The target is gamma-glutamylcyclotransferase from Epsilonproteobacteria.

Target sequence: MIKNSEFLFVYGTLQRGFNNPFAKFLRKSSIFIGKGYIRGKKYQIKWYPGVKRSLYKKDRVYGEIYKIFNSKALFRVLDRYEEATKYNFKNFEFIRRKSPVIKNGKIYISWVYFYQS

Starting nanobody, numbered sequentially: EVQLVESGGGLVQAGGSLRLSCAASGFTISSEAAYWYRQAPGKEREWVAAITPAGYTSYADSVKGRFTISRDNSKNTVYLQMNSLKPEDTAVYYCNVEPDSGDDGYNDYWGQGTQVTVSS

This is the structural model for those sequences.
Amino acid sequence: MIKNSEFLFVYGTLQRGFNNPFAKFLRKSSIFIGKGYIRGKKYQIKWYPGVKRSLYKKDRVYGEIYKIFNSKALFRVLDRYEEATKYNFKNFEFIRRKSPVIKNGKIYISWVYFYQS
Amino acid sequence: EVQLVESGGGLVQAGGSLRLSCAASGFTISSEAAYWYRQAPGKEREWVAAITPAGYTSYADSVKGRFTISRDNSKNTVYLQMNSLKPEDTAVYYCNVEPDSGDDGYNDYWGQGTQVTVSS
Repeated sequence: MIKNSEFLFVYGTLQRGFNNPFAKFLRKSSIFIGKGYIRGKKYQIKWYPGVKRSLYKKDRVYGEIYKIFNSKALFRVLDRYEEATKYNFKNFEFIRRKSPVIKNGKIYISWVYFYQS
Repeated sequence: EVQLVESGGGLVQAGGSLRLSCAASGFTISSEAAYWYRQAPGKEREWVAAITPAGYTSYADSVKGRFTISRDNSKNTVYLQMNSLKPEDTAVYYCNVEPDSGDDGYNDYWGQGTQVTVSS
């Protein structure tokens, strides 16, 4: 019954301190585990941030890790907000992929919305 | 306006039990994810347990199976039942929520904390 723990890493407007309906939905449906970082570079894209993956150890994007419980329901809401899909062939701005997130030396394999265009 | 008041701490022998309470005022605590953290002397504050509005719970590995987070919506209160206490559980325990204020500001609310001391 209990599946493997699933995590979501957010680095933009879904973080604590943002009061948009999607950030509020995340906070009410998930458990904040703490702050961490991914290997990536953060870019200003129009009015919001986006992250692309990087292999350089110095390239860190700090953000928040959430333990998620009903990932189907959560991602139905958040995918619309982030305009992300699992496919990267269709000019979508963001794509949701799993990535290692580091918190206090531990690795949390987390879903992350990466900028594609 | 928003307040969180922890209570229920004290001195207890190893193997004993305590129940901590976090009474909330100025908002409905059952509408928010609520958290317990603890801080031992000379250490960073660490997460202990959390409960969501839907009733999902999660625990730090160090307390799993010994601690239970719960709430009583009629009293606007979140609890932490601590069983099989160990000396390493000695810490100040804090209740934390981030209620939806909806305004300009981010509001991260903490109580003053309640001391738990577990003697060997």

Every structure here, and every verdict on whether binding rises, falls or holds, is computed rather than measured.

Is mutating the binder's Ser31 to Gly and Tyr35 to Ser bad news for binding? Yes, predicted binding suffers. In the starting design, these CDR1 residues make a backbone hydrogen bond to target Lys28 and a hydrogen bond to the backbone of target Phe32, respectively. Tyr35 also packs against Phe32, which a small serine probably cannot do. The variant has no reliable pose to check this against.

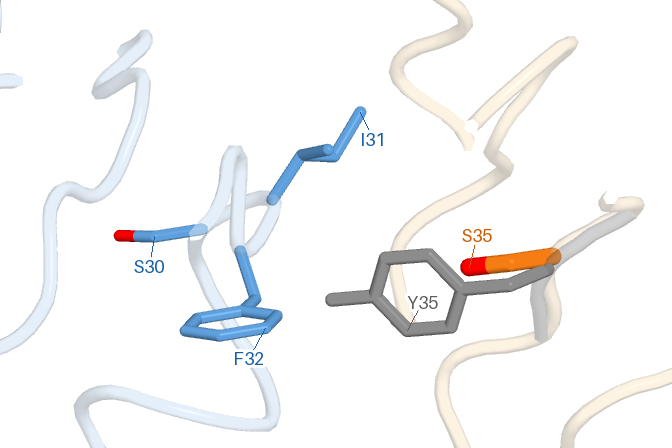
Tyr35 to Ser, overlaid on the earlier pose near target Ile31 and Phe32, with the old side chain gray, the new one orange and target residues blue. Only one of the repeated predictions is pictured each time, with dashes for its possible hydrogen bonds; the text follows the consensus of the predictions, so the two can differ.

Would Thr57 to Leu with Glu98 to Asp count as affinity maturation? No, predicted affinity erodes. Thr57 in CDR2 only grazes target Ile31 and Phe69, but Glu98 in CDR3 forms salt bridges with target Arg16 and Arg27. Aspartate keeps the charge with less reach, which may matter, though the model cannot place this variant confidently.

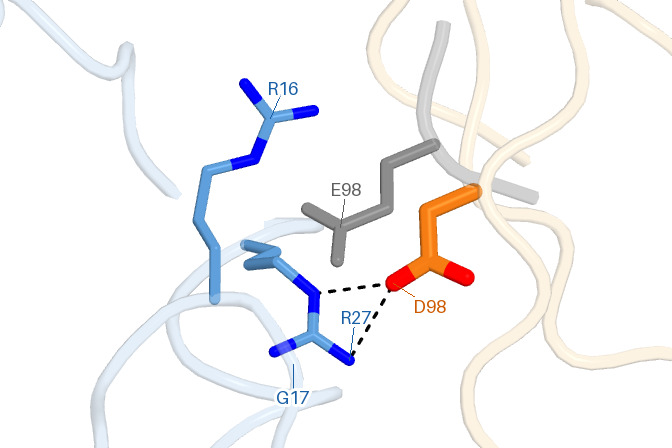
Glu98 to Asp beside target Arg16 and Arg27.

How do Thr52 to Leu and Gly102 to Val alter the way the binder recognises the target? Predicted recognition worsens. Thr52 in CDR2 rests against target Ser30 and Ile31, while Gly102 in CDR3 brushes target Asn19 and Lys24. Both replacements add nonpolar bulk, so crowding is plausible, but no dependable pose emerges.

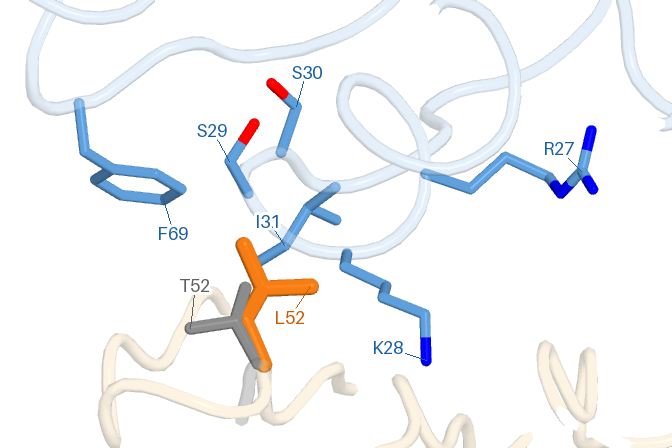
Thr52 to Leu, overlaid on the earlier pose near target Lys28, Ser30 and Ile31.

Compared with the running best, does the variant with Thr57 to Ile and Asp104 to Asn bind better? Yes, predicted binding improves, and both mutations carry forward. Ile57 skims target Ile31 and Phe69 just as threonine did, and Asn104 in CDR3 gains a faint touch on target Asn19. Meanwhile, the binder's Glu98 and Asp100 stop packing against target Arg16 and Lys24, respectively. These contacts don't explain the gain.

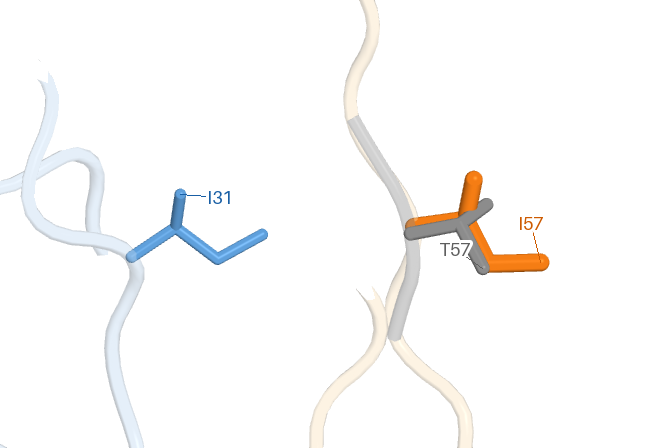
Thr57 to Ile beside target Ile31.

What is the effect on recognition of Ser31 to Asp, Asp100 to Leu, Asn104 to Gly and Gly105 to Ile? Predicted recognition suffers badly, with no trustworthy pose. Binder positions 31, 104 and 105 touch the target only lightly in the running best. Asp100 in CDR3, however, forms salt bridges with Lys24 and Lys28 on a target helix. Leucine cannot pair with those charges, making it one suspect among several.

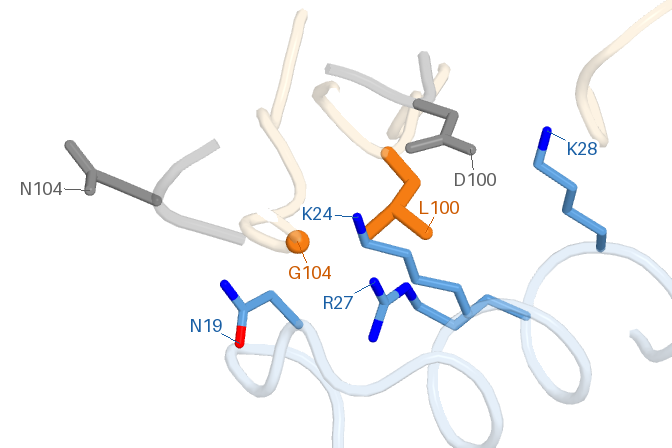
Asp100 to Leu and Asn104 to Gly, overlaid on the earlier pose near target Asn19, Lys24 and Lys28.

Do Asp100 to Phe and Tyr106 to Trp spell trouble for binding? Yes, predicted binding falls sharply. Phenylalanine again removes the charge facing target Lys24 and Lys28. Tyr106 in CDR3 lies against target Arg16 and Gly17 and hydrogen-bonds to Arg16, and tryptophan lacks its hydroxyl. Where the new rings settle is uncertain.

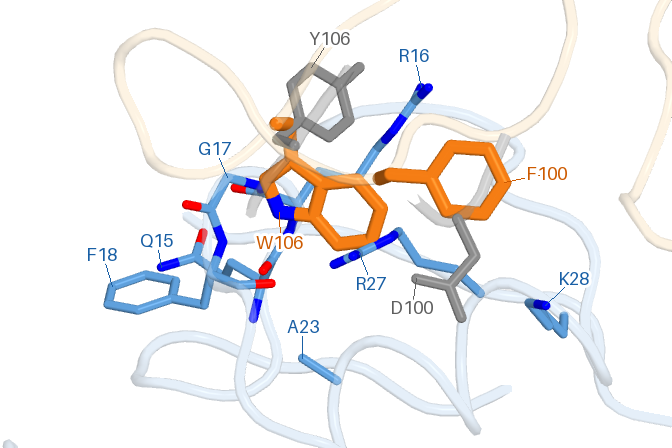
Tyr106 to Trp and Asp100 to Phe, overlaid on the earlier pose near target Arg16, Gly17, Arg27 and Lys28.

Would Ala33 to Asp, Pro53 to Gln, Ile57 to Phe and Gly102 to Tyr mature affinity? No, predicted affinity drops steeply. Pro53 in CDR2 packs against target Lys28, Ala33 in CDR1 sits at the edge of target Arg27 and Ser30, and the other two make glancing contacts. Every replacement is larger and may crowd the interface, though there is no credible pose to show it.

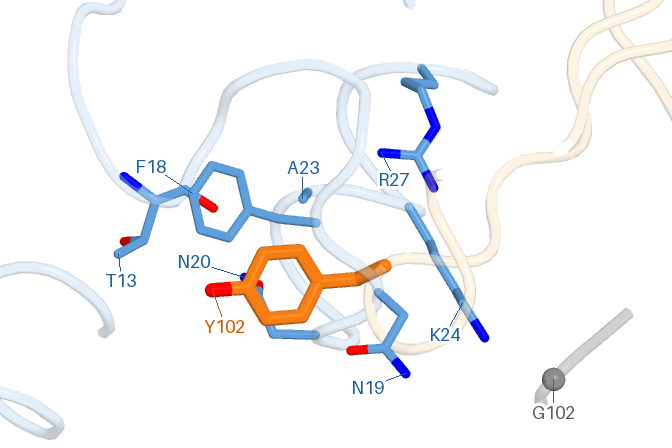
Gly102 to Tyr, overlaid on the earlier pose near target Asn19, Lys24 and Arg27.

How does recognition change with Tyr56 to Asn and Glu98 to Asn? It improves in the prediction, and this becomes the running best. Asn56 in CDR2 still packs against target Phe69, so that contact needs no ring. Asn98 gives up the salt bridges to target Arg16 and Arg27, and the binder's Asp108 loses its own to Arg16, while Asp100 regains packing on target Lys24. The gain is hard to explain from this, but those lost salt bridges appear dispensable.

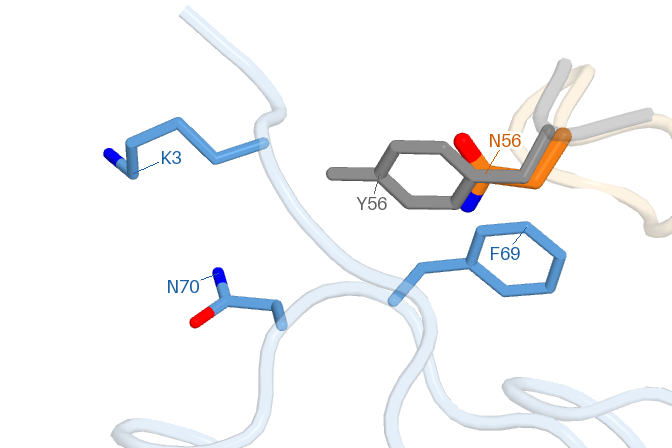
Tyr56 to Asn beside target Phe69 and Asn70.

Against this new running best, do Asp100 to Phe and Tyr106 to Trp improve binding? No, predicted binding declines heavily. Phe100 extends aspartate's contact with target Lys24 to Asn19 and Arg27. Trp106 keeps target Arg16 and Gly17 and reaches Arg27, but loses the hydrogen bond to Arg16, although binder Asp108 recovers its salt bridge there. Broader contact apparently fails to make up for the lost polar groups.

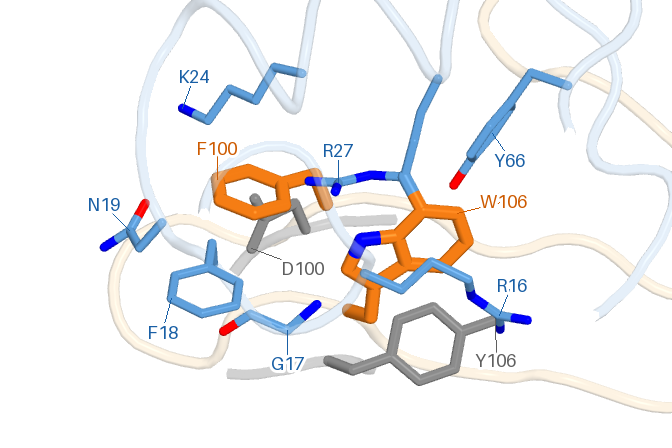
Tyr106 to Trp and Asp100 to Phe among target Arg16, Gly17, Asn19, Lys24 and Arg27.

What do Glu32 to Tyr, Asn56 to Leu, Ser58 to Arg and Tyr106 to Gln do to recognition? Predicted recognition suffers greatly, and the pose becomes uncertain. Glu32 in CDR1 supplied a salt bridge to target Lys28, and Ser58 in CDR2 hydrogen-bonded to target Lys67, which arginine might repel. Packing on target Phe69, Arg16 and Gly17 is also at stake, so no single mutation can be blamed.

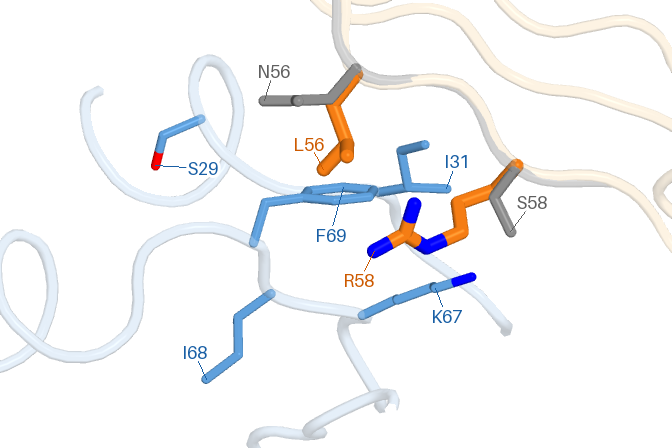
Ser58 to Arg and Asn56 to Leu, overlaid on the earlier pose near target Ile31, Lys67 and Phe69.

Are Asp100 to Trp and Gly105 to Arg bad news for binding? Yes, predicted binding weakens. Where aspartate packed on target Lys24, Trp100 spreads across Asn19, Asn20, Lys24 and Arg27. Arg105 merely grazes target Asn19, from a position that had no steady contact. Removing a negative charge and adding a positive one probably suits this basic surface poorly.

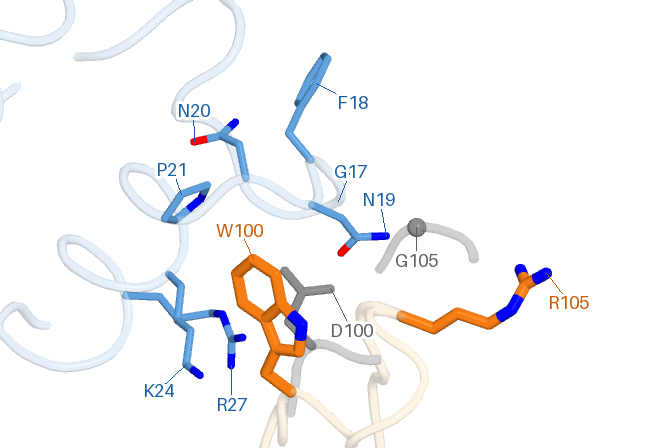
Asp100 to Trp and Gly105 to Arg near target Asn19, Asn20, Lys24 and Arg27.

Is the combination of Thr52 to Gln, Asn56 to Leu, Asp100 to Thr and Asp103 to Pro affinity-maturing? No, predicted affinity erodes severely, leaving no convincing pose. The first three positions packed against target Ile31, Phe69 and Lys24, respectively. Asp103 had no steady partner, but proline could constrain CDR3. Even a small replacement for Asp100 accompanies a loss here, hinting that its charge matters.

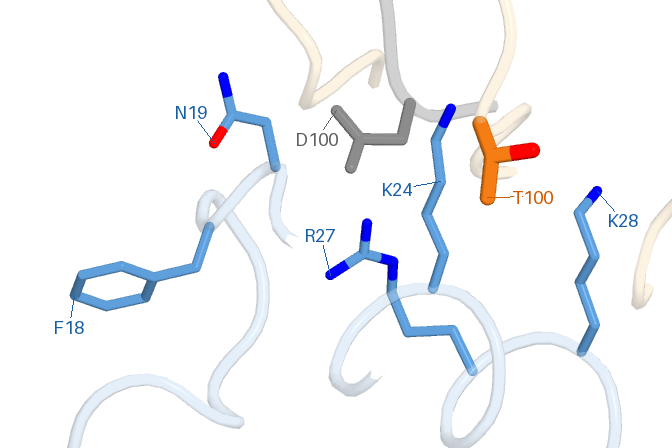
Asp100 to Thr, overlaid on the earlier pose near target Lys24, Arg27 and Lys28.

How do Ala33 to Ser, Thr52 to Asn, Ser58 to Ala and Tyr106 to Trp affect recognition? Predicted recognition improves, and all four carry forward. Ser33 turns a light touch into a hydrogen bond with the backbone of target Arg27. Asn52 keeps threonine's packing on target Ile31, adds Lys28 and hydrogen-bonds to the backbone of Ser30. Small polar groups seem well suited to this exposed main chain, though the credit belongs to the whole set.

Ala58 trades a hydrogen bond with target Lys67 for packing on Ile31, and Trp106 stays against target Arg16 and Gly17 without tyrosine's hydrogen bond. Since tryptophan is tolerated here, Phe100 looks the likelier culprit in their earlier pairings.

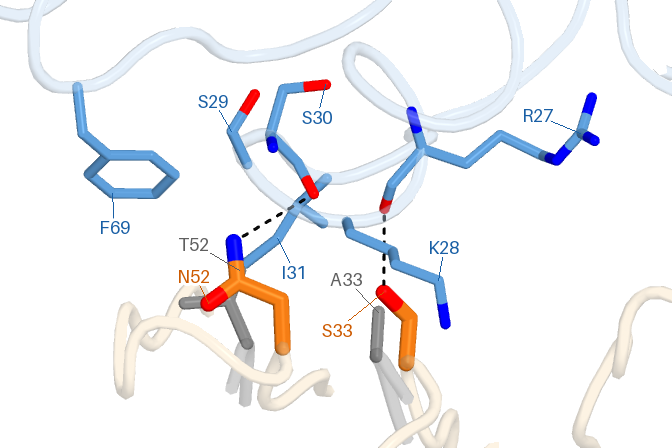
Thr52 to Asn and Ala33 to Ser beside target Arg27, Lys28, Ser30 and Ile31.

Does the variant with Asp100 to Phe and Asp108 to Tyr outdo the running best? No, predicted binding declines sharply. Tyr108 in CDR3 goes from no steady contact to packing and hydrogen-bonding with target Arg16. Phe100 lies against target Asn19 and Lys24 but forfeits the salt bridge aspartate now makes with Arg27. Losing both acids near a positive patch may outweigh the new contacts.

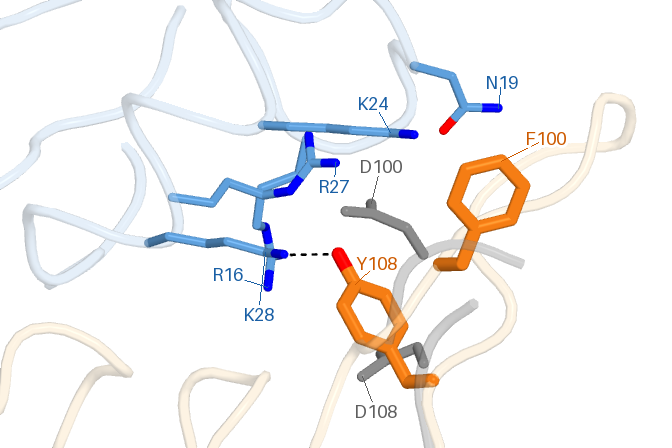
Asp100 to Phe and Asp108 to Tyr near target Arg16, Asn19, Lys24 and Arg27.

How well is the target recognised after Ser31 to Trp, Glu32 to Asn, Ser33 to Arg and Pro53 to Val? Far less well, by prediction, and no pose is reliable. The original residues hold the end of the target helix, with Ser33 bonding to Arg27 and the others engaging Lys28. Adding bulk and a positive charge while removing a salt bridge plausibly disrupts that fit.

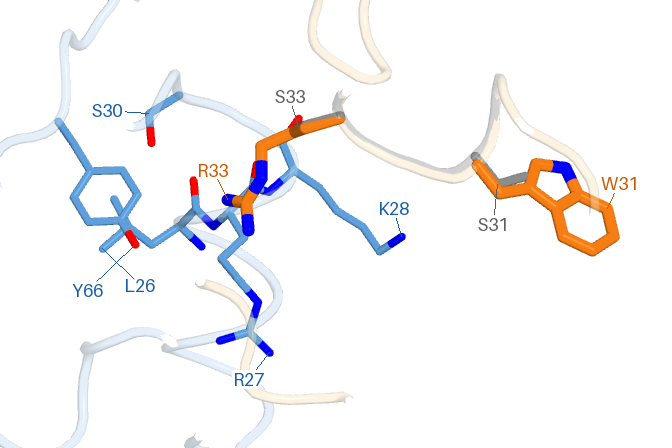
Ser33 to Arg and Ser31 to Trp, overlaid on the earlier pose near target Arg27, Lys28 and Ser30.

Do Ala58 to Val, Asn98 to Asp, Gly102 to Trp and Asp103 to Ser hurt binding? Yes, predicted binding suffers heavily. Val58 adds target Phe69 to its contact with Ile31, and Asp98 packs on target Arg16 and Arg27, forming a salt bridge with Arg16. Trp102 and Ser103 find no steady partner, and binder Trp106 slips off target Gly17. The contacts explain little, though replacing Gly102 could reshape CDR3.

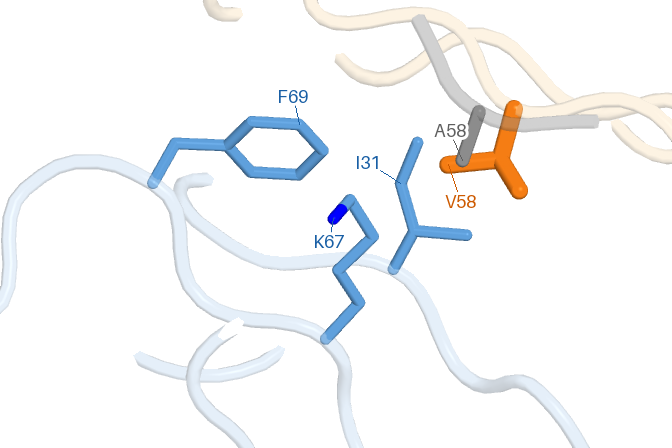
Ala58 to Val beside target Ile31, Lys67 and Phe69.

Would Tyr35 to Phe, Asn56 to Gln, Asn98 to Leu and Gly102 to Ile raise affinity? No, predicted affinity falls a long way, without a firm pose. Phe35 retains a ring for target Ile31 and Phe32 but lacks the hydroxyl that bonds to the Phe32 backbone. That may contribute, as may lengthening Asn56 beside target Phe69 or putting greasy side chains at two CDR3 positions that had little contact.

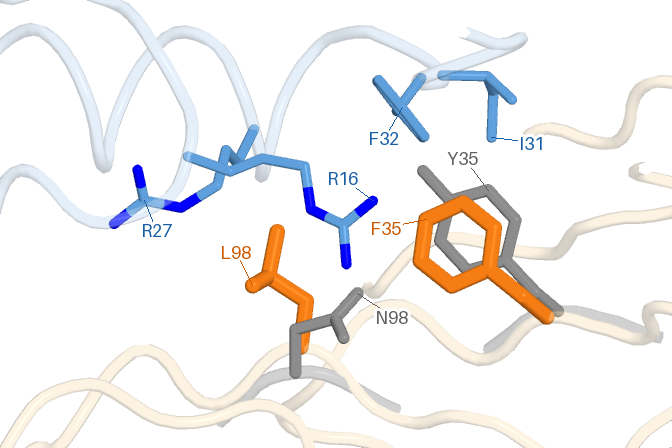
Tyr35 to Phe and Asn98 to Leu near target Arg16, Arg27, Ile31 and Phe32.

How do Ser31 to Asp and Asp100 to Phe alter recognition? Predicted recognition worsens greatly. Asp31 preserves the backbone hydrogen bond to target Lys28. Phe100 covers target Asn19, Asn20 and Lys24 but loses the salt bridge to Arg27, and binder Tyr35 stops packing on target Ile31. An acid added in CDR1 seemingly cannot substitute for the one at position 100.

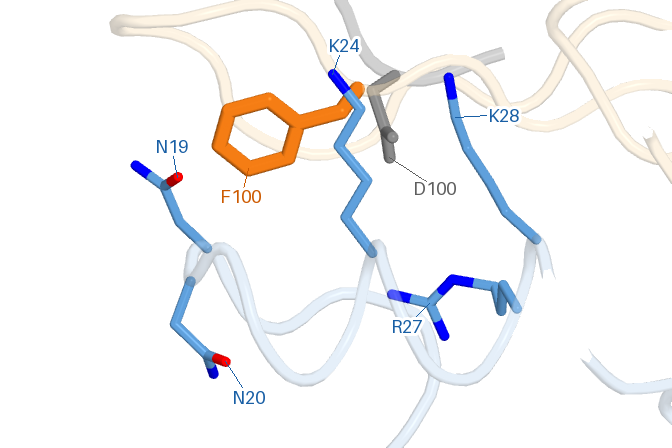
Asp100 to Phe among target Asn19, Asn20, Lys24 and Arg27.

Compared with the running best, is binding better with Pro99 to Leu and Asp103 to Ser? No, predicted binding is on a par, so neither is kept. Position 99 has no steady contact either way, and Ser103 loses a faint touch on target Asn19. Elsewhere, binder Asp100 releases target Lys24 and Arg27, while Trp106 leaves target Arg16 to pack on Asn19 and Lys24 and hydrogen-bond to the Phe18 backbone. These shifts may offset each other, so Asp100's contacts are not always indispensable.

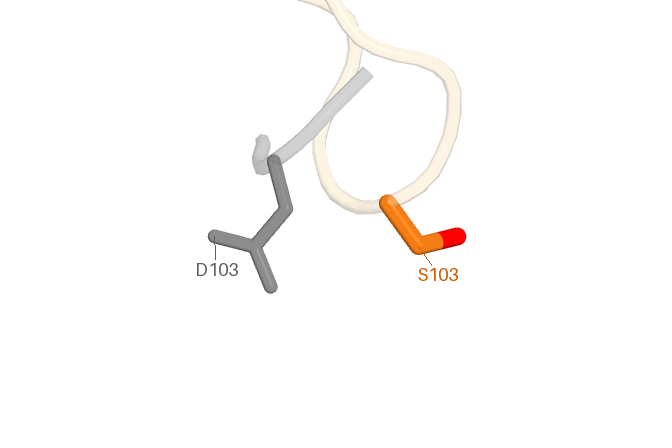
Asp103 to Ser, with the old binder overlaid on the new pose and no target residue close enough to draw.

The best design overall carries Ala33 to Ser, Thr52 to Asn, Tyr56 to Asn, Thr57 to Ile, Ser58 to Ala, Glu98 to Asn, Asp104 to Asn and Tyr106 to Trp. It is predicted to bind far better than the start, with moderate confidence in the modelled interface.

Its sequence: EVQLVESGGGLVQAGGSLRLSCAASGFTISSESAYWYRQAPGKEREWVAAINPAGNIAYADSVKGRFTISRDNSKNTVYLQMNSLKPEDTAVYYCNVNPDSGDNGWNDYWGQGTQVTVSS

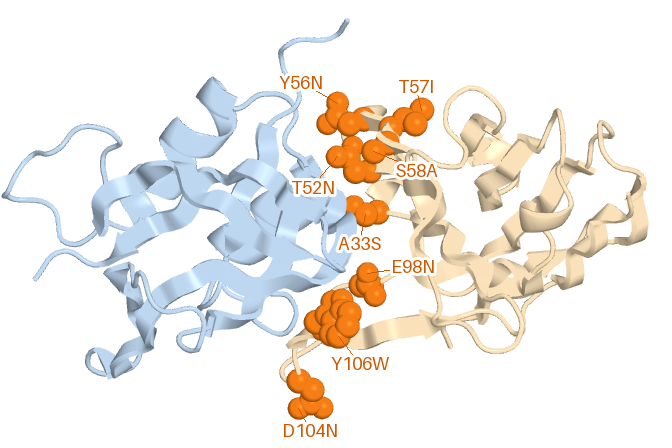
The whole final complex, with the target pale blue, the binder pale orange and side chains that differ from the start as orange spheres.

So what does this target want? Facing its basic helix of Lys24, Arg27 and Lys28, the predictions favor acids at binder positions 32 and 100, supported by Ser31 and Pro53. At positions 33 and 52 they favor small polar side chains that bond to the backbone of target Arg27 and Ser30.

Along the target strand from Ile31 to Ile33, the favored binder offers Tyr35, with both ring and hydroxyl, framework Trp47, and compact alanines at 50 and 58. Asparagine at 56 suffices against target Phe69, an aromatic at 106 suits target Arg16 and Gly17, and position 98 can be neutral.

The predictions discourage hydrophobic replacements for binder Asp100, bulk at Gly102, and new arginines facing this positive surface. Every mutation was tried in company, so these preferences remain inferences, but extra contact alone repeatedly fails to improve predicted binding.